Reshaping a minibinder against a 3-hydroxyacyl-ACP dehydratase

The starting design is an 85-residue minibinder that lays a strand along one loop of its target and rests its helices against another. The target is a 3-hydroxyacyl-[acyl-carrier-protein] dehydratase, an enzyme of fatty acid synthesis, from the FCB group of bacteria. Every structure and binding effect described here is a computed prediction, and none has been measured.

Target sequence: MSLLESLKKSEKAGVVYDADVVHELLPQKFPFAFVDEVLSLELGDGKEVQPSLVGLYHVTGEEKFFQGHFPGNPVMPGVLQVESMAQAATLLTMIAREAEVVGKRPAFMGIENCRFRNPVLPGMDLRLEVKLISVRHGIFKYAGKAFSGDKLMCEADFVAAMV

Starting binder: GKIKATFDFDGGKKSYDPQKDLSKEELEEIAKAVKEFMEKGDEESAKKAYKLARDLLKKKYPDIEEETLYWITVNLIMIMAYNMQ

Computed backbone of the complex, before any changes:
């Protein structure tokens, strides 16, 4: 039975996998799990439709990274927004490319074109939109964007190898 | 993986790239304070790193809004800390 076939689907409209399924699947565990739900999953067709996943992370304000030593109002560090997108990309690859990556873990080799556009604050939900752009010689390239509502918070391209 | 990032506002009309805009010497000075923060993990070392980075960024970007300066300062420190691991 493939991972895709074995994963419990959510009963909620607009959600494919609930947080308990996602957190079980993620290599990263509390308090470093930065994806809560999967809202959509596109497996791709090997031609023009690229594999993609939309995840959701709830920025509650209770996270340890808000226990900052810095003055001013708390913000979610941009590097953790990138980590959130990378975890979403890992989920996408584990599900859509299981045969290629079973028994392996992503080693992120590079982050490119990283732009932070708006501060992420407590109480926001981050919608994580990731696409698998290409796979060549075991090197996976992704494009990621993180939104809050219609607002783009962060975007980056990732390069990973499965080791 | 190392992160090199820009901070883009107004659809890219206002753009800040402190890792490119600050001199090698300025980045090394901040890196020293960030390394101390990573080693000690206390409020005093964090405030020291913050004040140093903030002052250098304000000097580089004298017209920057205070909220934007705060945001970029915190994120530059965290990017540099991440890249040191």
């Amino acid at each position: 039975m493939s991972l895709l076939e074995s994963l419990k689907k959510s009963e909620k409209a607009g959600v494919v996998y609930d947080a308990d399924v996602v957190h079980e699947l993620l290599p990263q565990k509390f308090p470093f799990a930065f994806v809560d739900e999967v809202l959509s999953l596109e497996l791709g067709d090997g031609k023009e439709v690229q594999p993609s996943l939309v995840g959701l992370y709830h920025v509650t304000g209770e996270e340890k990274f808000f226990q900052g030593h810095f003055p001013g109002n708390p913000v979610m560090p941009g590097v953790l927004q990138v980590e959130s997108m990378a975890q979403a990309a890992t989920l996408l690859t584990m599900i859509a490319r299981e045969a290629e990556v079973v028994g392996k873990r992503p080693a992120f080799m590079g982050i490119e074109n990283c732009r932070f556009r708006n501060p992420v604050l407590p109480g926001m939900d981050l919608r994580l939109e990731v696409k698998l752009i290409s796979v060549r010689h075991g090197i996976f390239k992704y494009a990621g964007k993180a939104f809050s509502g219609d607002k783009l918070m962060c975007e980056a391209d990732f390069v990973a190898a499965m080791v | 993986g190392k992160i090199k990032a820009t901070f883009d506002f107004d659809g890219g009309k206002k753009s800040y790239d402190p890792q490119k805009d600050l001199s090698k010497e300025e980045l090394e000075e901040i890196a020293k304070a960030v390394k101390e923060f990573m080693e000690k993990g206390d409020e005093e070392s964090a405030k020291k790193a913050y004040k140093l980075a903030r002052d250098l960024l304000k000097k580089k970007y004298p017209d920057i809004e205070e909220e934007t300066l705060y945001w970029i300062t915190v994120n530059l420190i965290m990017i540099m800390a991440y890249n040191m691991q």

The binder's Thr6 and Asp8 pair backbone to backbone with the target's Cys114 and Phe116, and Asp8 forms salt bridges to target Arg115 and Arg117. The binder's Phe37, Ala46, Tyr50, Val74 and Ile77 gather around the target's Phe70. Along the binder's third helix, Trp71 lies against target Val75 and Phe116 through Pro119, while Ile79 and Tyr82 meet target Val79. Each round makes substitutions in the baseline, the best binder so far.

Round 1 combines A5F, A46L and N75F, and the variant is predicted to bind far worse. It has no reliable pose. Ala5 sits against target Cys114 and Phe116, Ala46 against target His69 and Phe70, and Asn75 hydrogen bonds to the backbone of target Gly78. All three replacements are bulkier, so crowding is plausible, but none can be singled out.

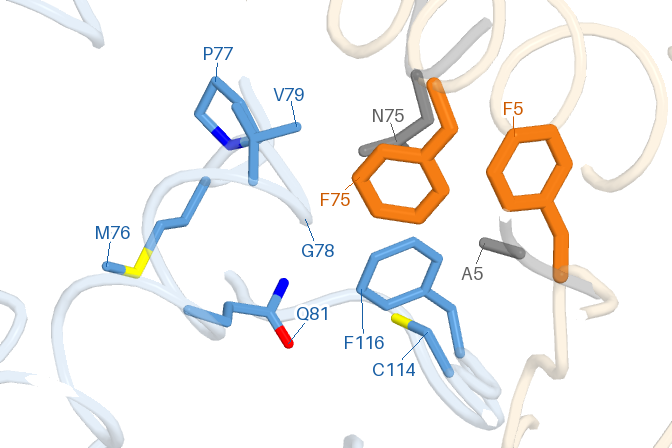
N75F and A5F near target Gly78, Cys114 and Phe116, overlaid on the baseline's pose, with old side chains gray, new ones orange and target residues blue. Here and below, any dashes link polar atoms that lie close in one sampled model; the text goes by what most predictions agree on, which may be fewer bonds.

Round 2 tries W71M, which is predicted to be harmful. Of the broad patch that tryptophan covers, methionine keeps only target Pro119. A slim, flexible chain probably cannot replace the wide face of an indole ring.

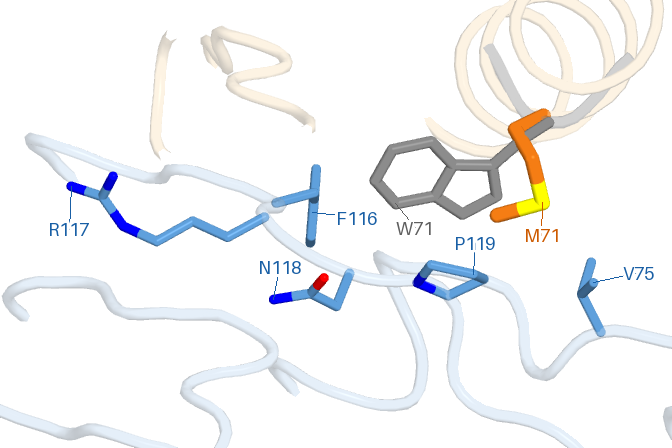
W71M beside target Val75 and Phe116 through Pro119.

With M78F in round 3, the design is predicted to bind better. Methionine here packs on target Pro77, while phenylalanine keeps that contact and also reaches target Phe70. A flat aromatic ring suits both proline and another aromatic, which likely explains the gain, even though the binder's Asp8 loses its salt bridge to target Arg117. M78F joins the baseline.

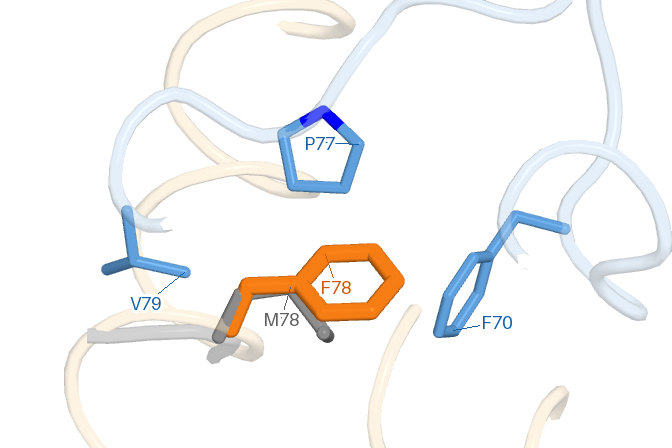
M78F with target Phe70, Pro77 and Val79.

Y70K, in round 4, is predicted to bind worse. The binder's Tyr70 lies along target Pro71, Gly72 and Asn73 and hydrogen bonds to that loop's backbone. Lysine touches only Asn73, and the binder's second helix loses contacts with target His69 and Pro71, suggesting a looser hold on the loop. The tyrosine stays.

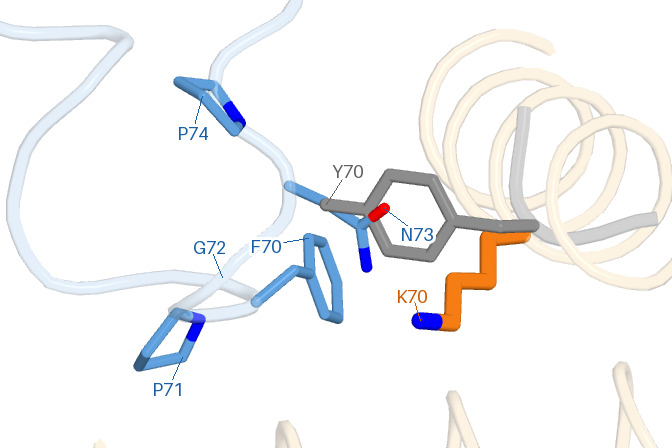
Y70K along the target loop from Phe70 to Pro74.

Round 5 brings T6E, D8G and N75F, together predicted to be very harmful. Positions 6 and 8 lose steady contact with the target, including the backbone pairing, and the binder shifts to a different pose, with its Phe75 on target Phe32, Leu80 and Glu83. Glycine could weaken the strand, and phenylalanine cannot make asparagine's side-chain hydrogen bond, so either or both may contribute.

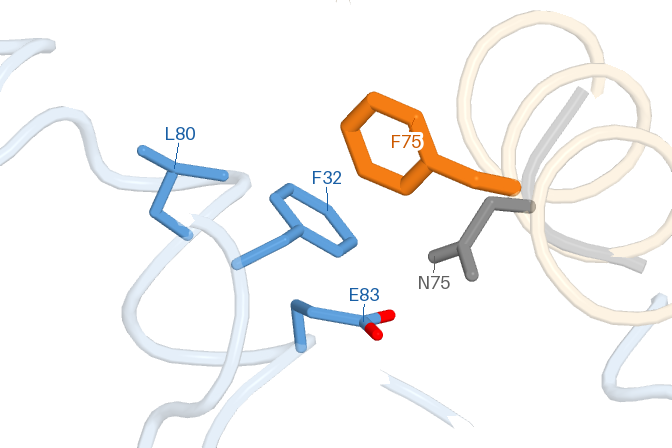
N75F near target Phe32, Leu80 and Glu83, with the baseline binder overlaid on the variant's pose.

In round 6, T6I and W71Y are predicted to be harmless as a pair, leaving binding about the same. Ile6 keeps the backbone pairing and packs on target Arg115, and the binder's Asp8 regains its salt bridge to target Arg117. Tyr71 covers less than tryptophan, retaining target Val75 and Pro119. Gains and losses may cancel, and neither substitution is kept.

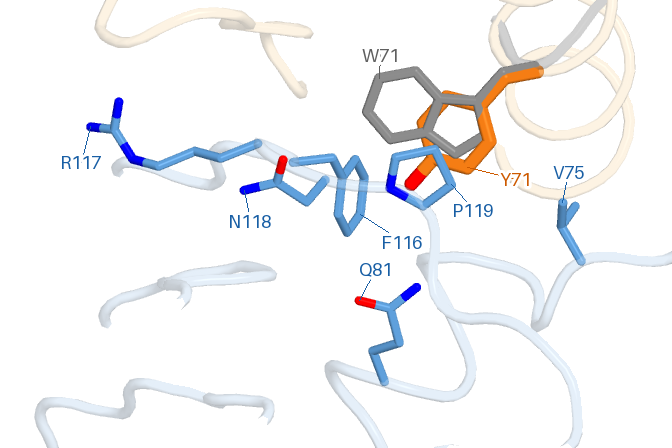
W71Y among target Val75, Phe116, Arg117, Asn118 and Pro119.

The round 7 variant, with A5Q, F37Y and I77Y, is predicted to bind much worse. No dependable pose emerges. The binder's Phe37 and Ile77 both rest on target Phe70 in the baseline, and Ala5 on target Cys114 and Phe116. Each replacement adds size and polarity at a nonpolar contact, so any could be responsible.

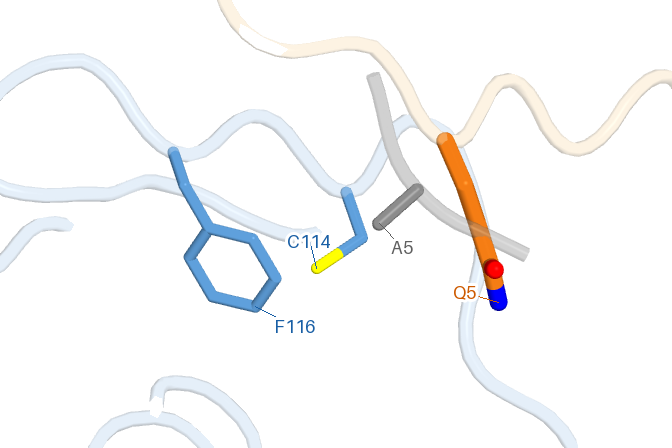
A5Q near target Cys114 and Phe116, overlaid on the baseline's pose.

Round 8 pairs Y50L with F78M and is predicted to bind far worse. The model cannot place this binder with confidence. F78M simply restores the original methionine, so the variant differs from the starting design only by Y50L. That points to the binder's Tyr50, whose ring packs on target Phe70 and Pro71, a surface that leucine may be too short to cover.

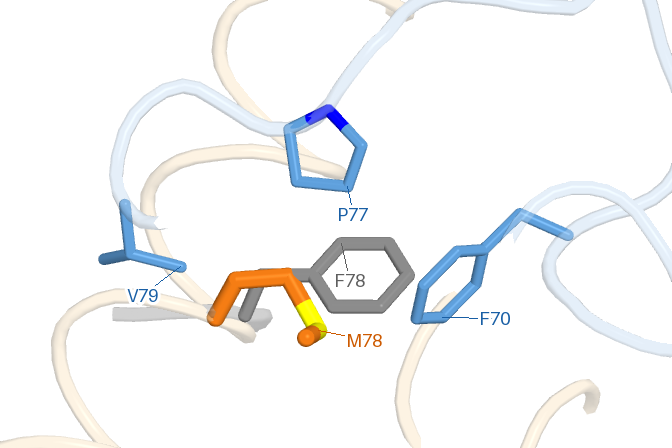
F78M beside target Phe70, Pro77 and Val79.

F7Y, I77V and I79M make up round 9, and the set is predicted to be strongly harmful. The binder's Tyr7 still meets target Phe116 and its Val77 still meets target Phe70, but its Met79 only grazes target Val79. The binder's Trp71 also loses target Val75. These modest shifts do not readily explain so large a drop.

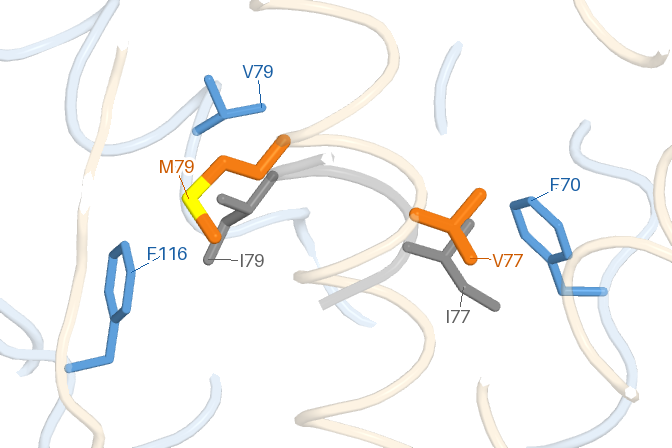
I79M and I77V with target Phe70, Val79 and Phe116.

Round 10 tests Y50H alone, and it is predicted to bind much worse. Histidine keeps target Phe70 but loses Pro71, and the binder's Glu43 and Ala46 let go of target His69. Taken with the leucine result, this suggests that the position needs a large ring to support the second helix against the loop.

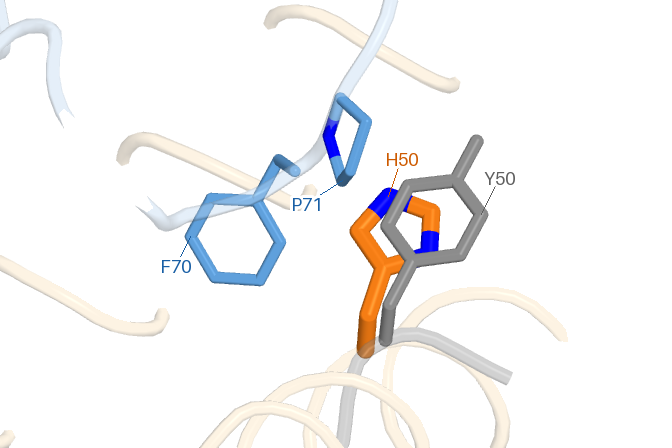
Y50H next to target Phe70 and Pro71.

In round 11, F7L is predicted to be harmful. Leucine packs on target Phe116 just as phenylalanine does, though farther away the binder's Tyr82 loses target Val79. The contacts offer no clear reason, but the aromatic ring may fill this space better.

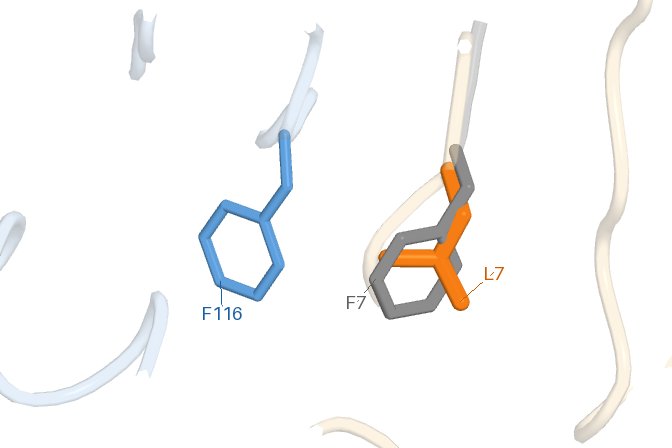
F7L against target Phe116.

Round 12 makes Y82R, which is predicted to bind far worse. The binder's Tyr82 packs on target Val79, and with arginine no convincing pose is found. A long, charged chain is probably a poor partner for that small hydrophobic side chain.

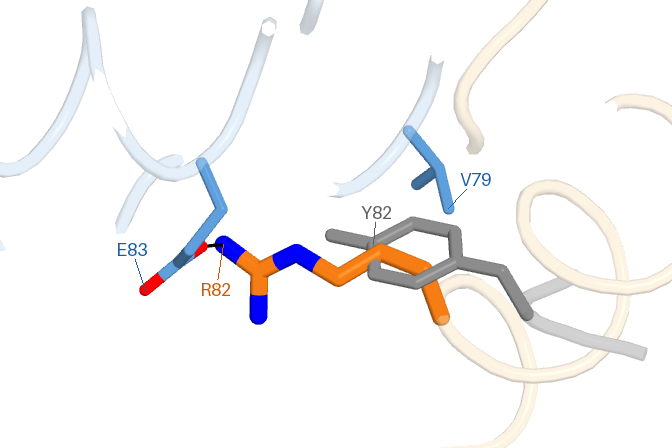
Y82R near target Val79 and Glu83.

Round 13 combines T6I, Y70K and Y82H, and the result is predicted to bind better. Ile6 again packs on target Arg115, Asp8 gains a salt bridge and a backbone hydrogen bond to target Arg117, and His82 preserves a ring against target Val79. The binder's Lys70 merely brushes target Gly72. Since Y70K alone is predicted to be harmful, its companions may outweigh it or alter its effect, but the credit cannot be divided. All three enter the baseline.

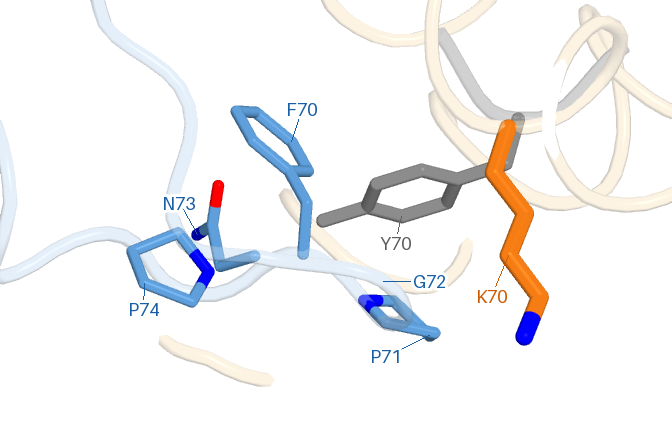
Y70K beside target Phe70, Pro71, Gly72, Asn73 and Pro74.

F9L, in round 14, is predicted to be helpful. Both side chains make only glancing contact with target Arg117. Elsewhere, the binder's Trp71 recovers target Val75 and its Asp8 loses the backbone hydrogen bond to Arg117. Direct contacts do not account for the gain, which may come from packing within the binder. F9L is carried forward.

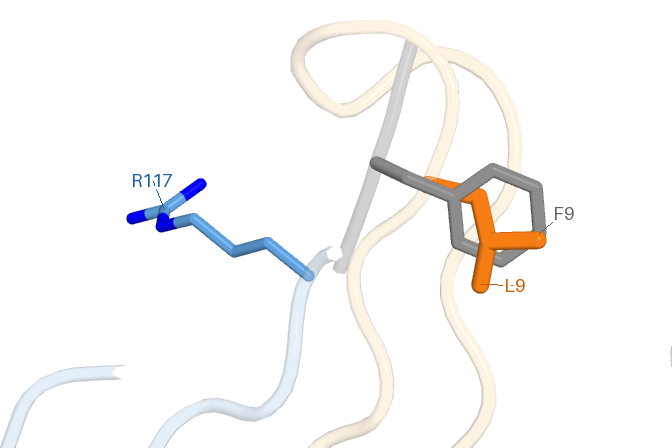
F9L near target Arg117.

With I3L and N75Q, round 15 is predicted to bind better. Leu3 stays on target Val79 and Ile111 and trades target Val82 for Cys114. Gln75 keeps the hydrogen bond to the backbone of target Gly78, adds another to that of Met76, and packs on Pro77. An amide with one more carbon of reach seems well suited to this exposed backbone, though its effect is not separated from that of I3L. Both are kept.

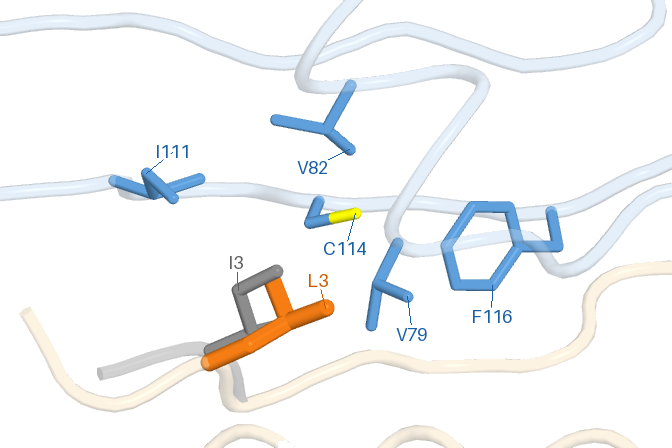
I3L among target Val79, Val82, Ile111, Cys114 and Phe116.

Round 16 introduces D8V, G41L and Q75M, which are predicted to bind worse. Val8 retains the backbone pairing but cannot form salt bridges with target Arg115 and Arg117. Met75 packs on target Pro77, Gly78 and Phe116 but gives up glutamine's hydrogen bonds. Leu41, like glycine, hardly reaches target His69. Losing the polar interactions is the likeliest cost.

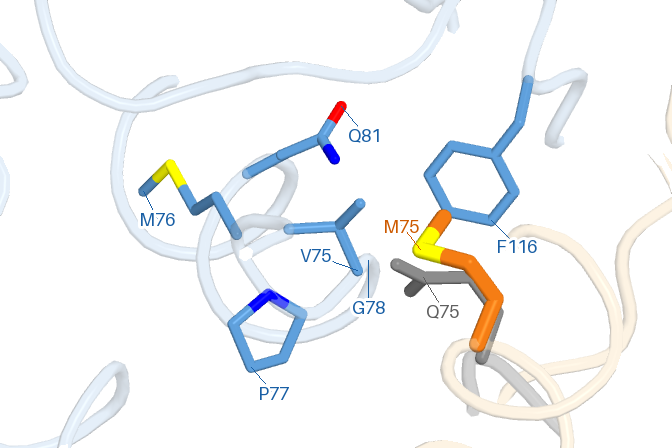
Q75M with target Val75 through Gly78 and Phe116.

In round 17, F37I and I79D are predicted to be very harmful. The binder has no trustworthy pose. F37I removes a ring from target His69 and Phe70, while I79D puts a charge where isoleucine lightly touches the hydrophobic target residues Val79 and Phe116. Either could upset the interface or the binder's own fold.

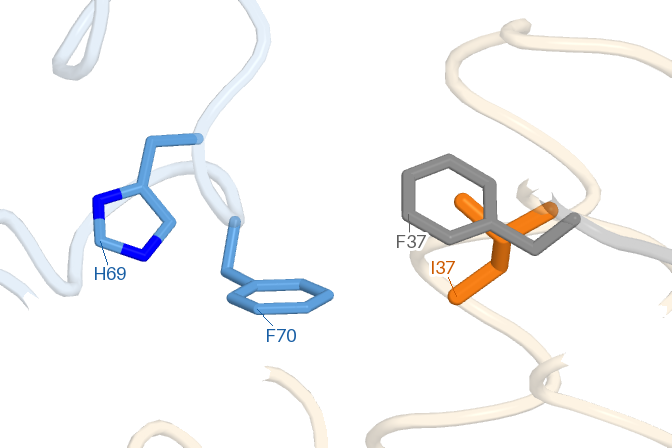
F37I beside target His69 and Phe70.

Round 18 joins F37G to Q75M and is predicted to bind far worse. Gly37 makes no lasting contact with the target, Met75 again swaps hydrogen bonds for packing, and the binder's Tyr50 loses target Pro71. The drop is larger than in round 16, which also has Q75M, so losing Phe37 probably matters, both for its contacts and because glycine tends to destabilize helices.

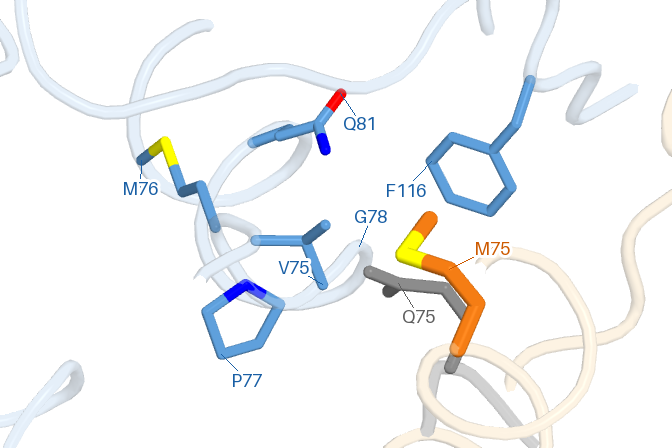
Q75M near target Met76, Pro77, Gly78 and Phe116.

The best design overall comes from round 15 and carries I3L, T6I, F9L, Y70K, N75Q, M78F and Y82H. It has a confidently modelled interface and is predicted to bind far better than the start.

Final binder: GKLKAIFDLDGGKKSYDPQKDLSKEELEEIAKAVKEFMEKGDEESAKKAYKLARDLLKKKYPDIEEETLKWITVQLIFIMAHNMQ

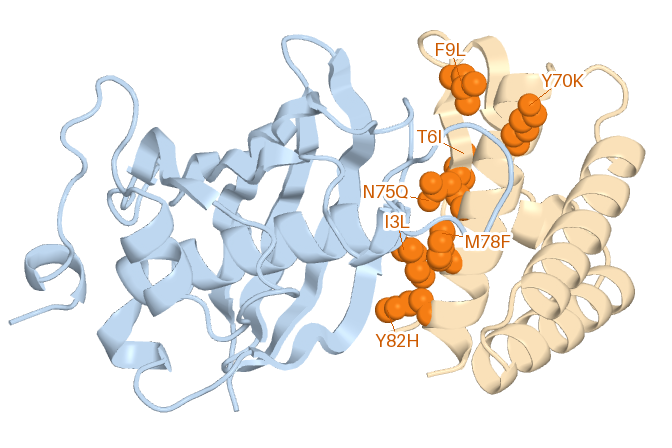
The final complex, with the target pale blue, the binder pale orange and the side chains that differ from the start as orange spheres.

For this target, the predictions favor a binder that surrounds the target's Phe70 with nonpolar side chains, especially rings: Tyr50, Phe78 and probably Phe37. They favor a strand paired with target Cys114 and Phe116, with phenylalanine at binder position 7 and, on evidence from combined substitutions, an acid at position 8 facing target Arg115 and Arg117. The third helix does best with a broad aromatic at 71, an amide at 75 to meet the target backbone at Met76 and Gly78, and a ring at 82 against target Val79.

The predictions argue against smaller side chains at binder position 50, methionine at 71 and arginine at 82. More tentatively, they discourage bulk in place of Ala5 and Ala46, hydrophobic replacements at 75, and a charge at 79.